Mutating a nanobody against a RAMA domain-containing protein

The target is a RAMA domain-containing protein from Sphingobacteriaceae, possibly one domain of it: MKYIEEPDITLEMLINVGLIDVGTILYASSDNAVTAILNVDGSITLTLNGLTKKYPYPSGAARAIRGVSISGWVFWRVKENNQFIELLKIKKRYLDL

The starting nanobody, numbered sequentially along its chain: AVQLQASGGGFVQPGGSLRLSCAASGFTSSSGLLNWFRQAPGKEREFVSEIGLFSGDTYYADSVKGRFTISRDNSKNTVYLQMNSLRAEDTATYYCAKEQLIKATGRPVKYWGQGTQVTVSS

Here is the predicted structure of the unmutated complex.
Amino acid sequence: MKYIEEPDITLEMLINVGLIDVGTILYASSDNAVTAILNVDGSITLTLNGLTKKYPYPSGAARAIRGVSISGWVFWRVKENNQFIELLKIKKRYLDL
Amino acid sequence: AVQLQASGGGFVQPGGSLRLSCAASGFTSSSGLLNWFRQAPGKEREFVSEIGLFSGDTYYADSVKGRFTISRDNSKNTVYLQMNSLRAEDTATYYCAKEQLIKATGRPVKYWGQGTQVTVSS
Repeated sequence: MKYIEEPDITLEMLINVGLIDVGTILYASSDNAVTAILNVDGSITLTLNGLTKKYPYPSGAARAIRGVSISGWVFWRVKENNQFIELLKIKKRYLDL
Repeated sequence: AVQLQASGGGFVQPGGSLRLSCAASGFTSSSGLLNWFRQAPGKEREFVSEIGLFSGDTYYADSVKGRFTISRDNSKNTVYLQMNSLRAEDTATYYCAKEQLIKATGRPVKYWGQGTQVTVSS
């Protein structure tokens, strides 16, 4: 093994503990008008220029927008209490439970 | 039995300060999320602040950012809410709540403490 794998935490795991709901709108940090929808299996559905595509992981969807590798946990945000917060914040809540 | 004991409320003039405490006892785990909420008469309960008890990460409602600070004392299983520059609109009953996973089922559960009254008046 050429690198140490960290435990993978998925959006599906966060859904299962109630930290985020199926159907939640995800907002791109680059432009709040660019949105995606969270699916029951933790994948996200993104529509760009009239084309709808399902991405297994948030990083893949972020790359489709940015054109470079970027953390989906930092790139995607949700509205909570009238504020935008990164998915990373919700992941950190999971780690605190 | 698990308990969350909120304390430190009182009467204060506008511009004053108060420090609320939320002491946790009887929990099998020291991790979790600790939240402060408040509720004024005739209004819905609103989120104030959150701290992750393992990570130390904090989050604040926009209405209190820069005025309130949430912190923890690991040695006392106690979370504090330092409230500075208090305003009349901060008048409310303040509640702490703790969210954690039930070990046996892996499901989240939220525990609520009794409220402490904060009154900001001339």

Structures and binding changes alike come from a computer model's assessment of each mutant, not from measurement.

1. Q: True or false: L101T strengthens predicted binding. A: False; it gets far weaker. The binder's Leu101, in CDR3, rests against the target's Val17 and Leu97, and with threonine the model finds no reliable pose. A shorter, more polar side chain probably covers this hydrophobic patch poorly.

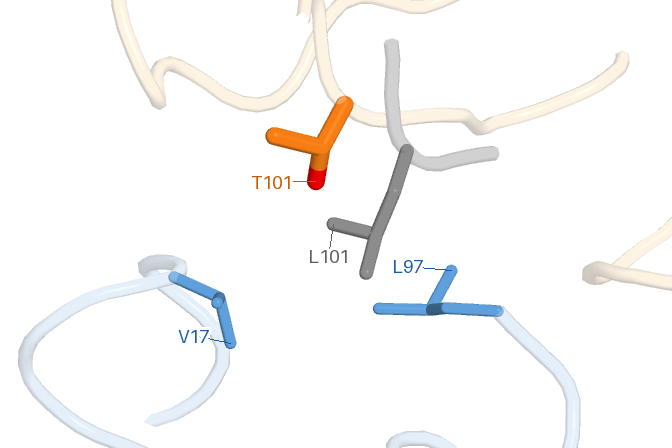
L101T overlaid on the earlier pose, with the old side chain gray, the new one orange and target Val17 and Leu97 blue. The close-ups each come from a single predicted structure, whose polar contacts are dashed; only those that persist from model to model count as bonds in the text.

2. Q: After G32W/Y59N, does predicted binding go down? A: Yes, steeply. Gly32 in CDR1 shares a backbone hydrogen bond with target Asp96, while Tyr59 in CDR2 hydrogen-bonds to target Gln83 and lies against Ile85. The mutant cannot be placed confidently. Added bulk at 32, the lost ring at 59, or both could be responsible.

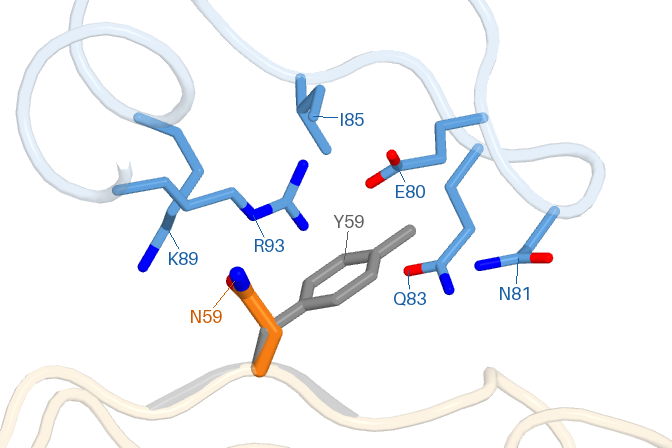
Y59N overlaid on the earlier pose, with target residues including Gln83, Ile85 and Lys89.

3. Q: Good or bad for predicted binding: L53T? A: Bad. Leu53 in CDR2 hydrogen-bonds to target Asp96 through its backbone, and the mutant's pose is uncertain. Threonine has the same backbone atoms, but it branches close to the main chain and may favor a different loop shape.

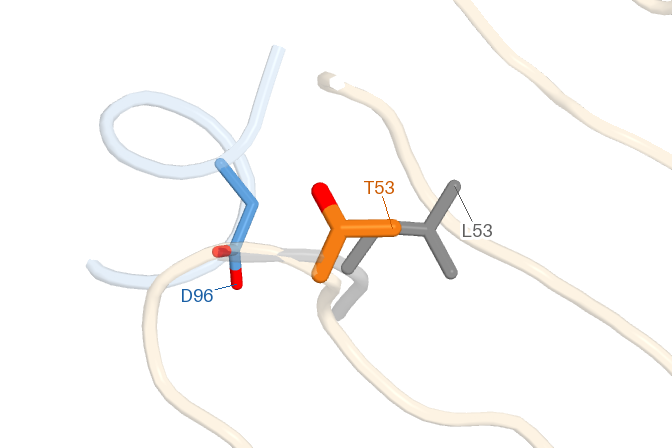
L53T with target Asp96.

4. Q: True or false: L33D/D57N improves modelled binding. A: False; it gets much weaker. Leu33 in CDR1 sits against the target's Arg93, Asp96 and Leu97, whereas Asp57 in CDR2 only grazes target Lys89 and Lys92. No dependable pose emerges. A negative charge beside target Asp96 is a plausible problem, though the two mutations cannot be separated here.

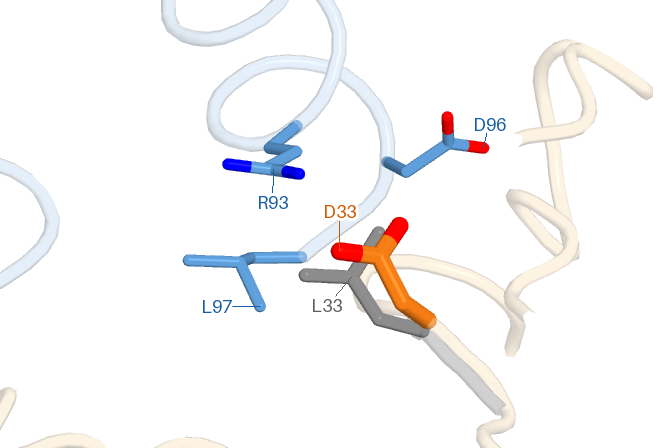
L33D overlaid on the earlier pose, with target Arg93, Asp96 and Leu97.

5. Q: Does the G52V mutation lower computed binding? A: Yes, by a lot. Gly52 in CDR2 just brushes target Asp96, and with valine the model cannot settle on a placement. Glycine may be needed because space is tight or because the loop relies on its backbone freedom. The starting nanobody remains the best design so far.

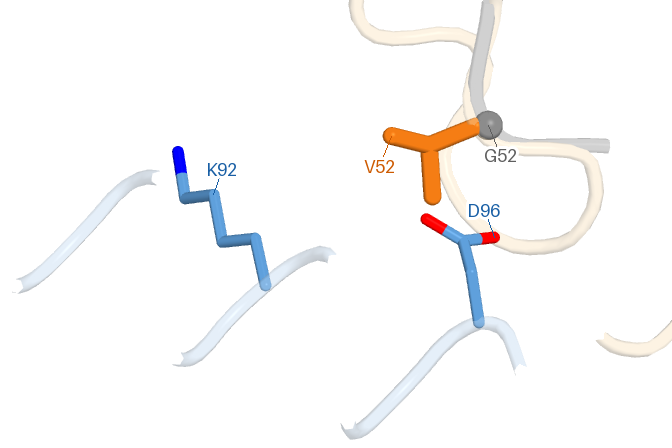
G52V overlaid on the earlier pose, with target Lys92 and Asp96.

6. Q: Is P108V good or bad for predicted binding? A: Good. Pro108 in CDR3 leans on target Val17. Val108 instead forms a backbone-to-backbone hydrogen bond with that residue and nestles against target Leu19 and Leu97. Valine has the backbone NH that proline lacks, which probably helps, and its side chain suits these greasy neighbors. The binder's Arg107 also gains hydrogen bonds to the target backbone at Ile15 and Asn16. In exchange, binder Leu33 and Leu101 let go of target Leu97, and binder Tyr60 loses its backbone bond to target Gln83. P108V is carried forward.

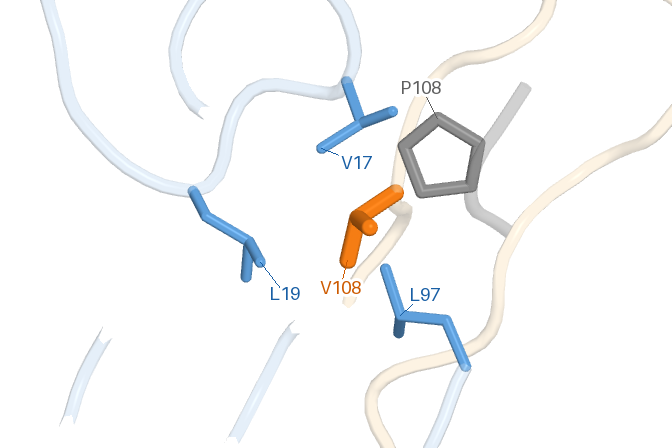
P108V with target Val17, Leu19 and Leu97.

7. Q: True or false: adding L33E strengthens predicted binding. A: False; it falls far below that of the best design so far. Binder Leu33 still touches target Arg93 and Asp96, and glutamate leaves no trustworthy pose. Although an acid might pair with that arginine, lost hydrophobic contact and repulsion from the aspartate probably matter more.

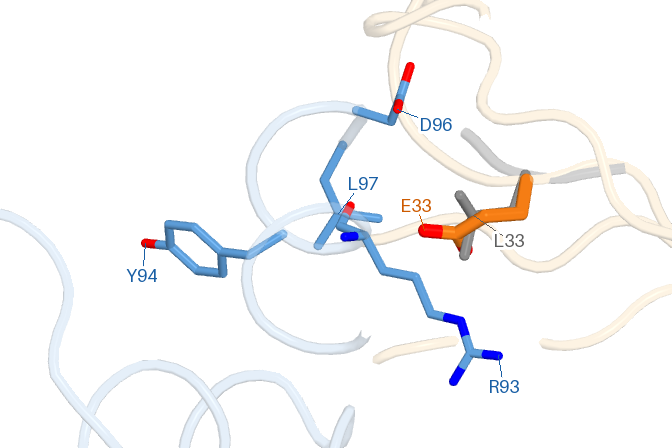
L33E overlaid on the earlier pose, with target Arg93, Tyr94, Asp96 and Leu97.

8. Q: After L33W/E50W, does modelled binding drop? A: Yes, sharply. Glu50 in CDR2 forms salt bridges with target Lys89 and Arg93, and both it and binder Leu33 press against that arginine. The mutant has no convincing placement. The tryptophans remove a complementary charge and may crowd the target's helix, but neither can be blamed individually.

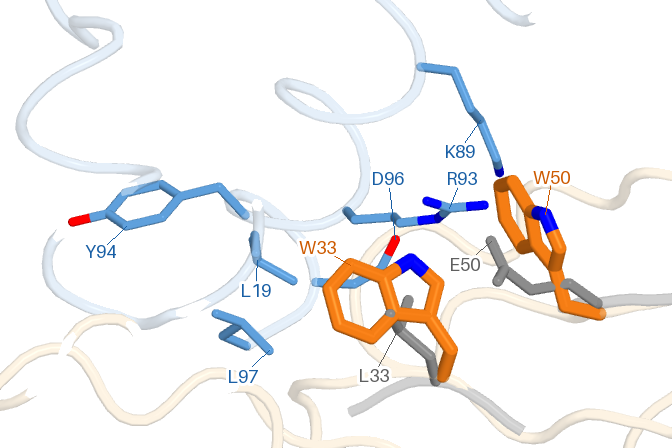
L33W/E50W overlaid on the earlier pose, with target residues including Lys89, Arg93 and Asp96.

9. Q: Good or bad for computed binding: G52H? A: Very bad. The light touch of binder Gly52 on target Asp96 gives way to an uncertain pose. Histidine and valine differ greatly yet fare alike, which suggests that this position benefits from having no side chain.

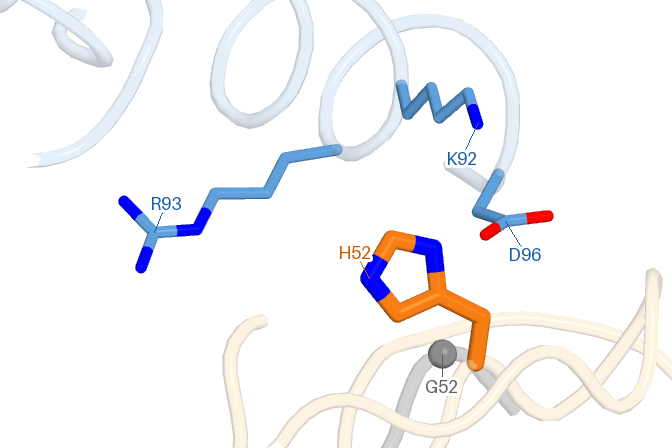
G52H with target Lys92, Arg93 and Asp96.

10. Q: True or false: F54K strengthens predicted binding. A: True, it improves. Phe54 in CDR2 holds target Asp96 through a backbone hydrogen bond. Lys54 keeps that bond, lies along the aspartate and adds hydrogen bonds to the backbone of target Leu95 and Leu97. Its flexible, positive side chain likely suits the exposed oxygens at the end of the helix. Nearby, binder Asp57 gains a salt bridge with target Lys89 and no longer sits close to the like charge of target Asp96. F54K joins P108V in the best design so far.

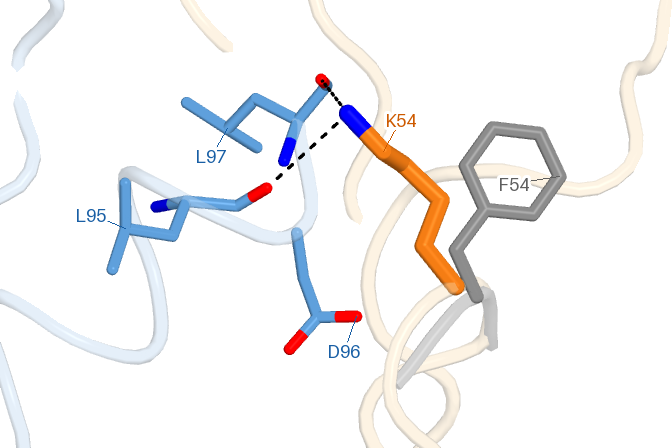
F54K with target Leu95, Asp96 and Leu97.

11. Q: Does predicted binding go down with D57E/L101M? A: Yes, a long way. Beforehand, binder Asp57 pairs with target Lys89 and binder Leu101 meets target Val17; afterward, the model cannot place the nanobody reliably. Both mutations preserve chemical character, so length or shape seems to matter at one or both sites.

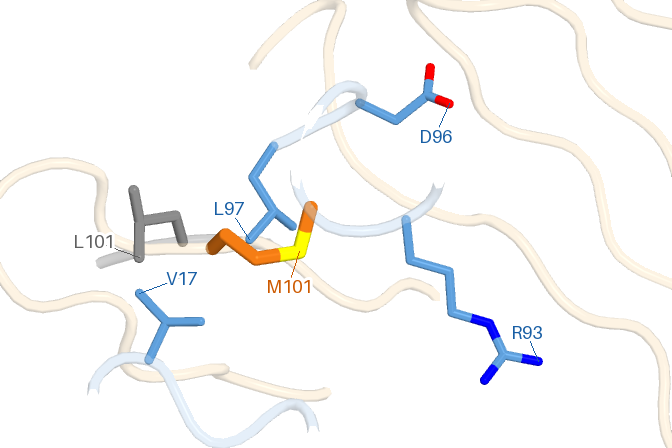
L101M overlaid on the earlier pose, with target Val17, Arg93, Asp96 and Leu97.

12. Q: Is L34M good or bad for modelled binding? A: Very bad. Neither leucine nor methionine at this CDR1 position keeps a steady contact with the target, yet the pose shifts. Binder Glu50 loses its salt bridge and packing with target Arg93, and framework Phe47 leaves target Asn81. Glu50 now pairs with target Lys92, while binder Leu33 meets target Lys89 and Lys92. The effect is presumably indirect, perhaps through packing within the nanobody.

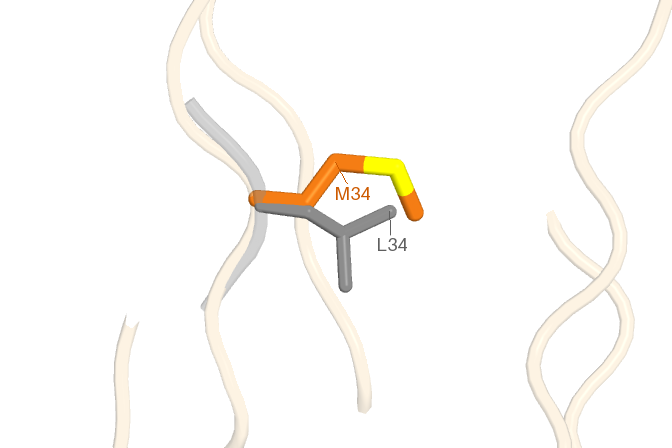
L34M with the old binder overlaid on the new pose and no target residue near enough to draw.

13. Q: True or false: L53V improves computed binding. A: False; it gets far weaker. Binder Leu53 offers a backbone hydrogen bond to target Asp96, and valine yields no secure pose. Being hydrophobic is apparently not enough. Like threonine, valine branches at its first side-chain carbon, which may distort the loop.

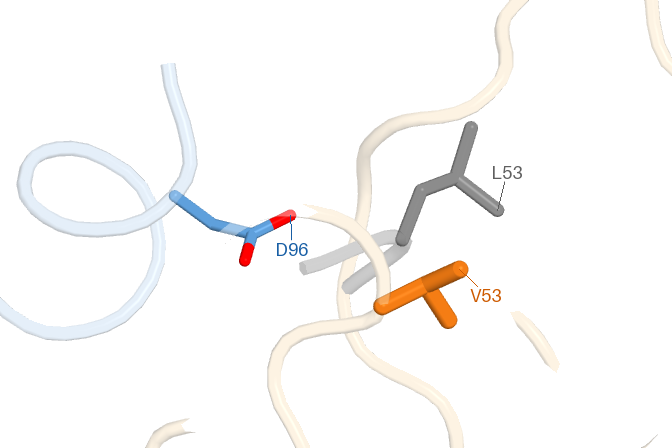
L53V with target Asp96.

14. Q: After D57E alone, does predicted binding fall? A: Yes, heavily. Binder Asp57 has a salt bridge with target Lys89, while glutamate leaves the placement in doubt. The charge is unchanged, so the extra carbon probably fits badly. This mutation suffices for a large loss, leaving the separate effect of L101M unknown.

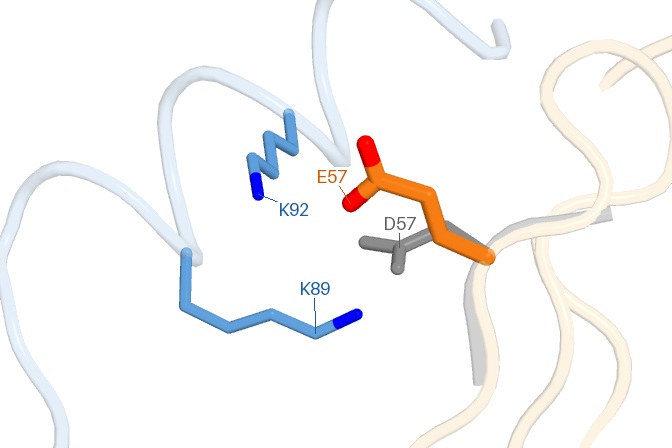
D57E overlaid on the earlier pose, with target Lys89 and Lys92.

15. Q: Good or bad for predicted binding: Y59W? A: Neither; it stays about level. Like binder Tyr59, tryptophan covers target Ile85 and Lys89, but it lacks the hydrogen bond to target Gln83. Binder Asp57 also loses its salt bridge and comes close to target Asp96 again. Aromatic packing may matter more than either bond, so a lost salt bridge alone is unlikely to explain D57E. The best design so far keeps tyrosine.

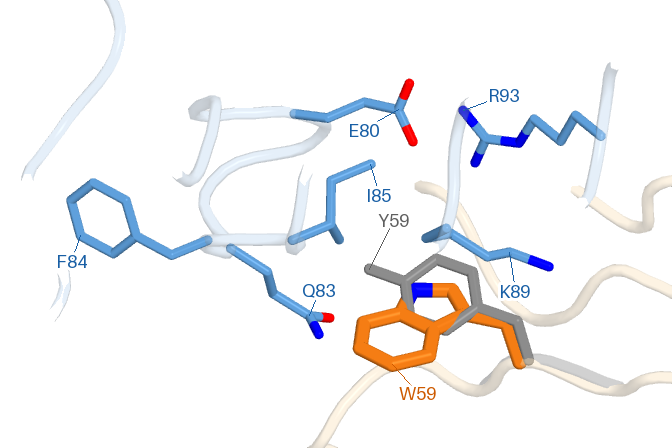
Y59W with target residues including Gln83, Ile85 and Lys89.

16. Q: True or false: L34M/I102D strengthens predicted binding. A: True, it improves. Neither position 34 in CDR1 nor 102 in CDR3 touches the target steadily, before or after. Framework Tyr60 regains its backbone hydrogen bond to target Gln83, while binder Arg107 loses its bond to target Ile15. These contacts do not explain the gain. Since L34M alone does badly in the same design, Asp102 evidently helps when Met34 is present, but I102D by itself is untested. Both mutations are kept.

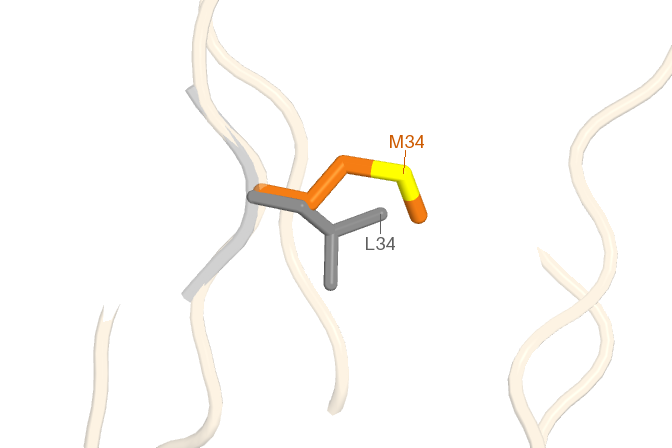
L34M, with no target residue near enough to draw.

The best design overall carries L34M/F54K/I102D/P108V and has a confidently modelled interface, with far better predicted binding than the start: AVQLQASGGGFVQPGGSLRLSCAASGFTSSSGLMNWFRQAPGKEREFVSEIGLKSGDTYYADSVKGRFTISRDNSKNTVYLQMNSLRAEDTATYYCAKEQLDKATGRVVKYWGQGTQVTVSS

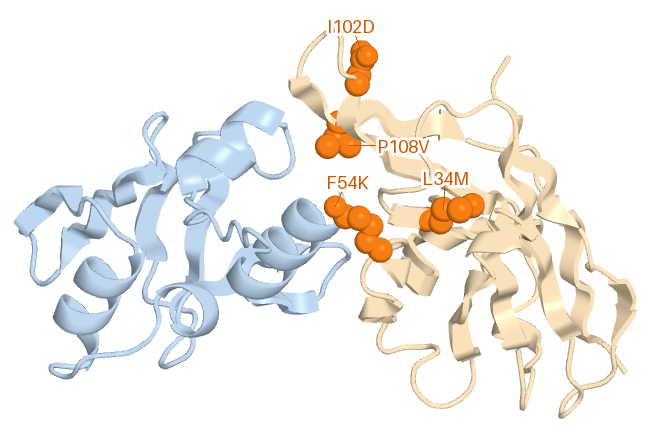
The final complex, with the target pale blue, the binder pale orange and side chains that differ from the start as orange spheres.

What does this target want from a binder? The predictions favor surrounding its Asp96 with backbone hydrogen bonds from binder positions 32, 53, 54 and 55, plus the side chain of Ser55. Lysine is preferred to phenylalanine at 54, where it reaches the end of the target's helix. Along that helix, the favored binder has Leu33 against target Arg93 and Asp96, Glu50 paired with target Lys89 and Arg93, and the short acid Asp57 beside target Lys89.

Two further patches complete the predicted interface. The target's hydrophobic Val17, Leu19 and Leu97 suit binder Leu101 and Val108, with hydrogen bonds to the target backbone from positions 107 and 108. Target Ile85 accepts tyrosine or tryptophan at binder position 59, while framework Phe47, Tyr60 and Asp62 engage the neighboring target residues Asn81 and Gln83.

The predictions disfavor bulk at binder position 52, threonine or valine at 53, glutamate at 33 or 57, threonine at 101, and paired tryptophans at 33 and 50. They favor Met34 only in the company of Asp102, so even positions without steady target contacts are best judged in combination.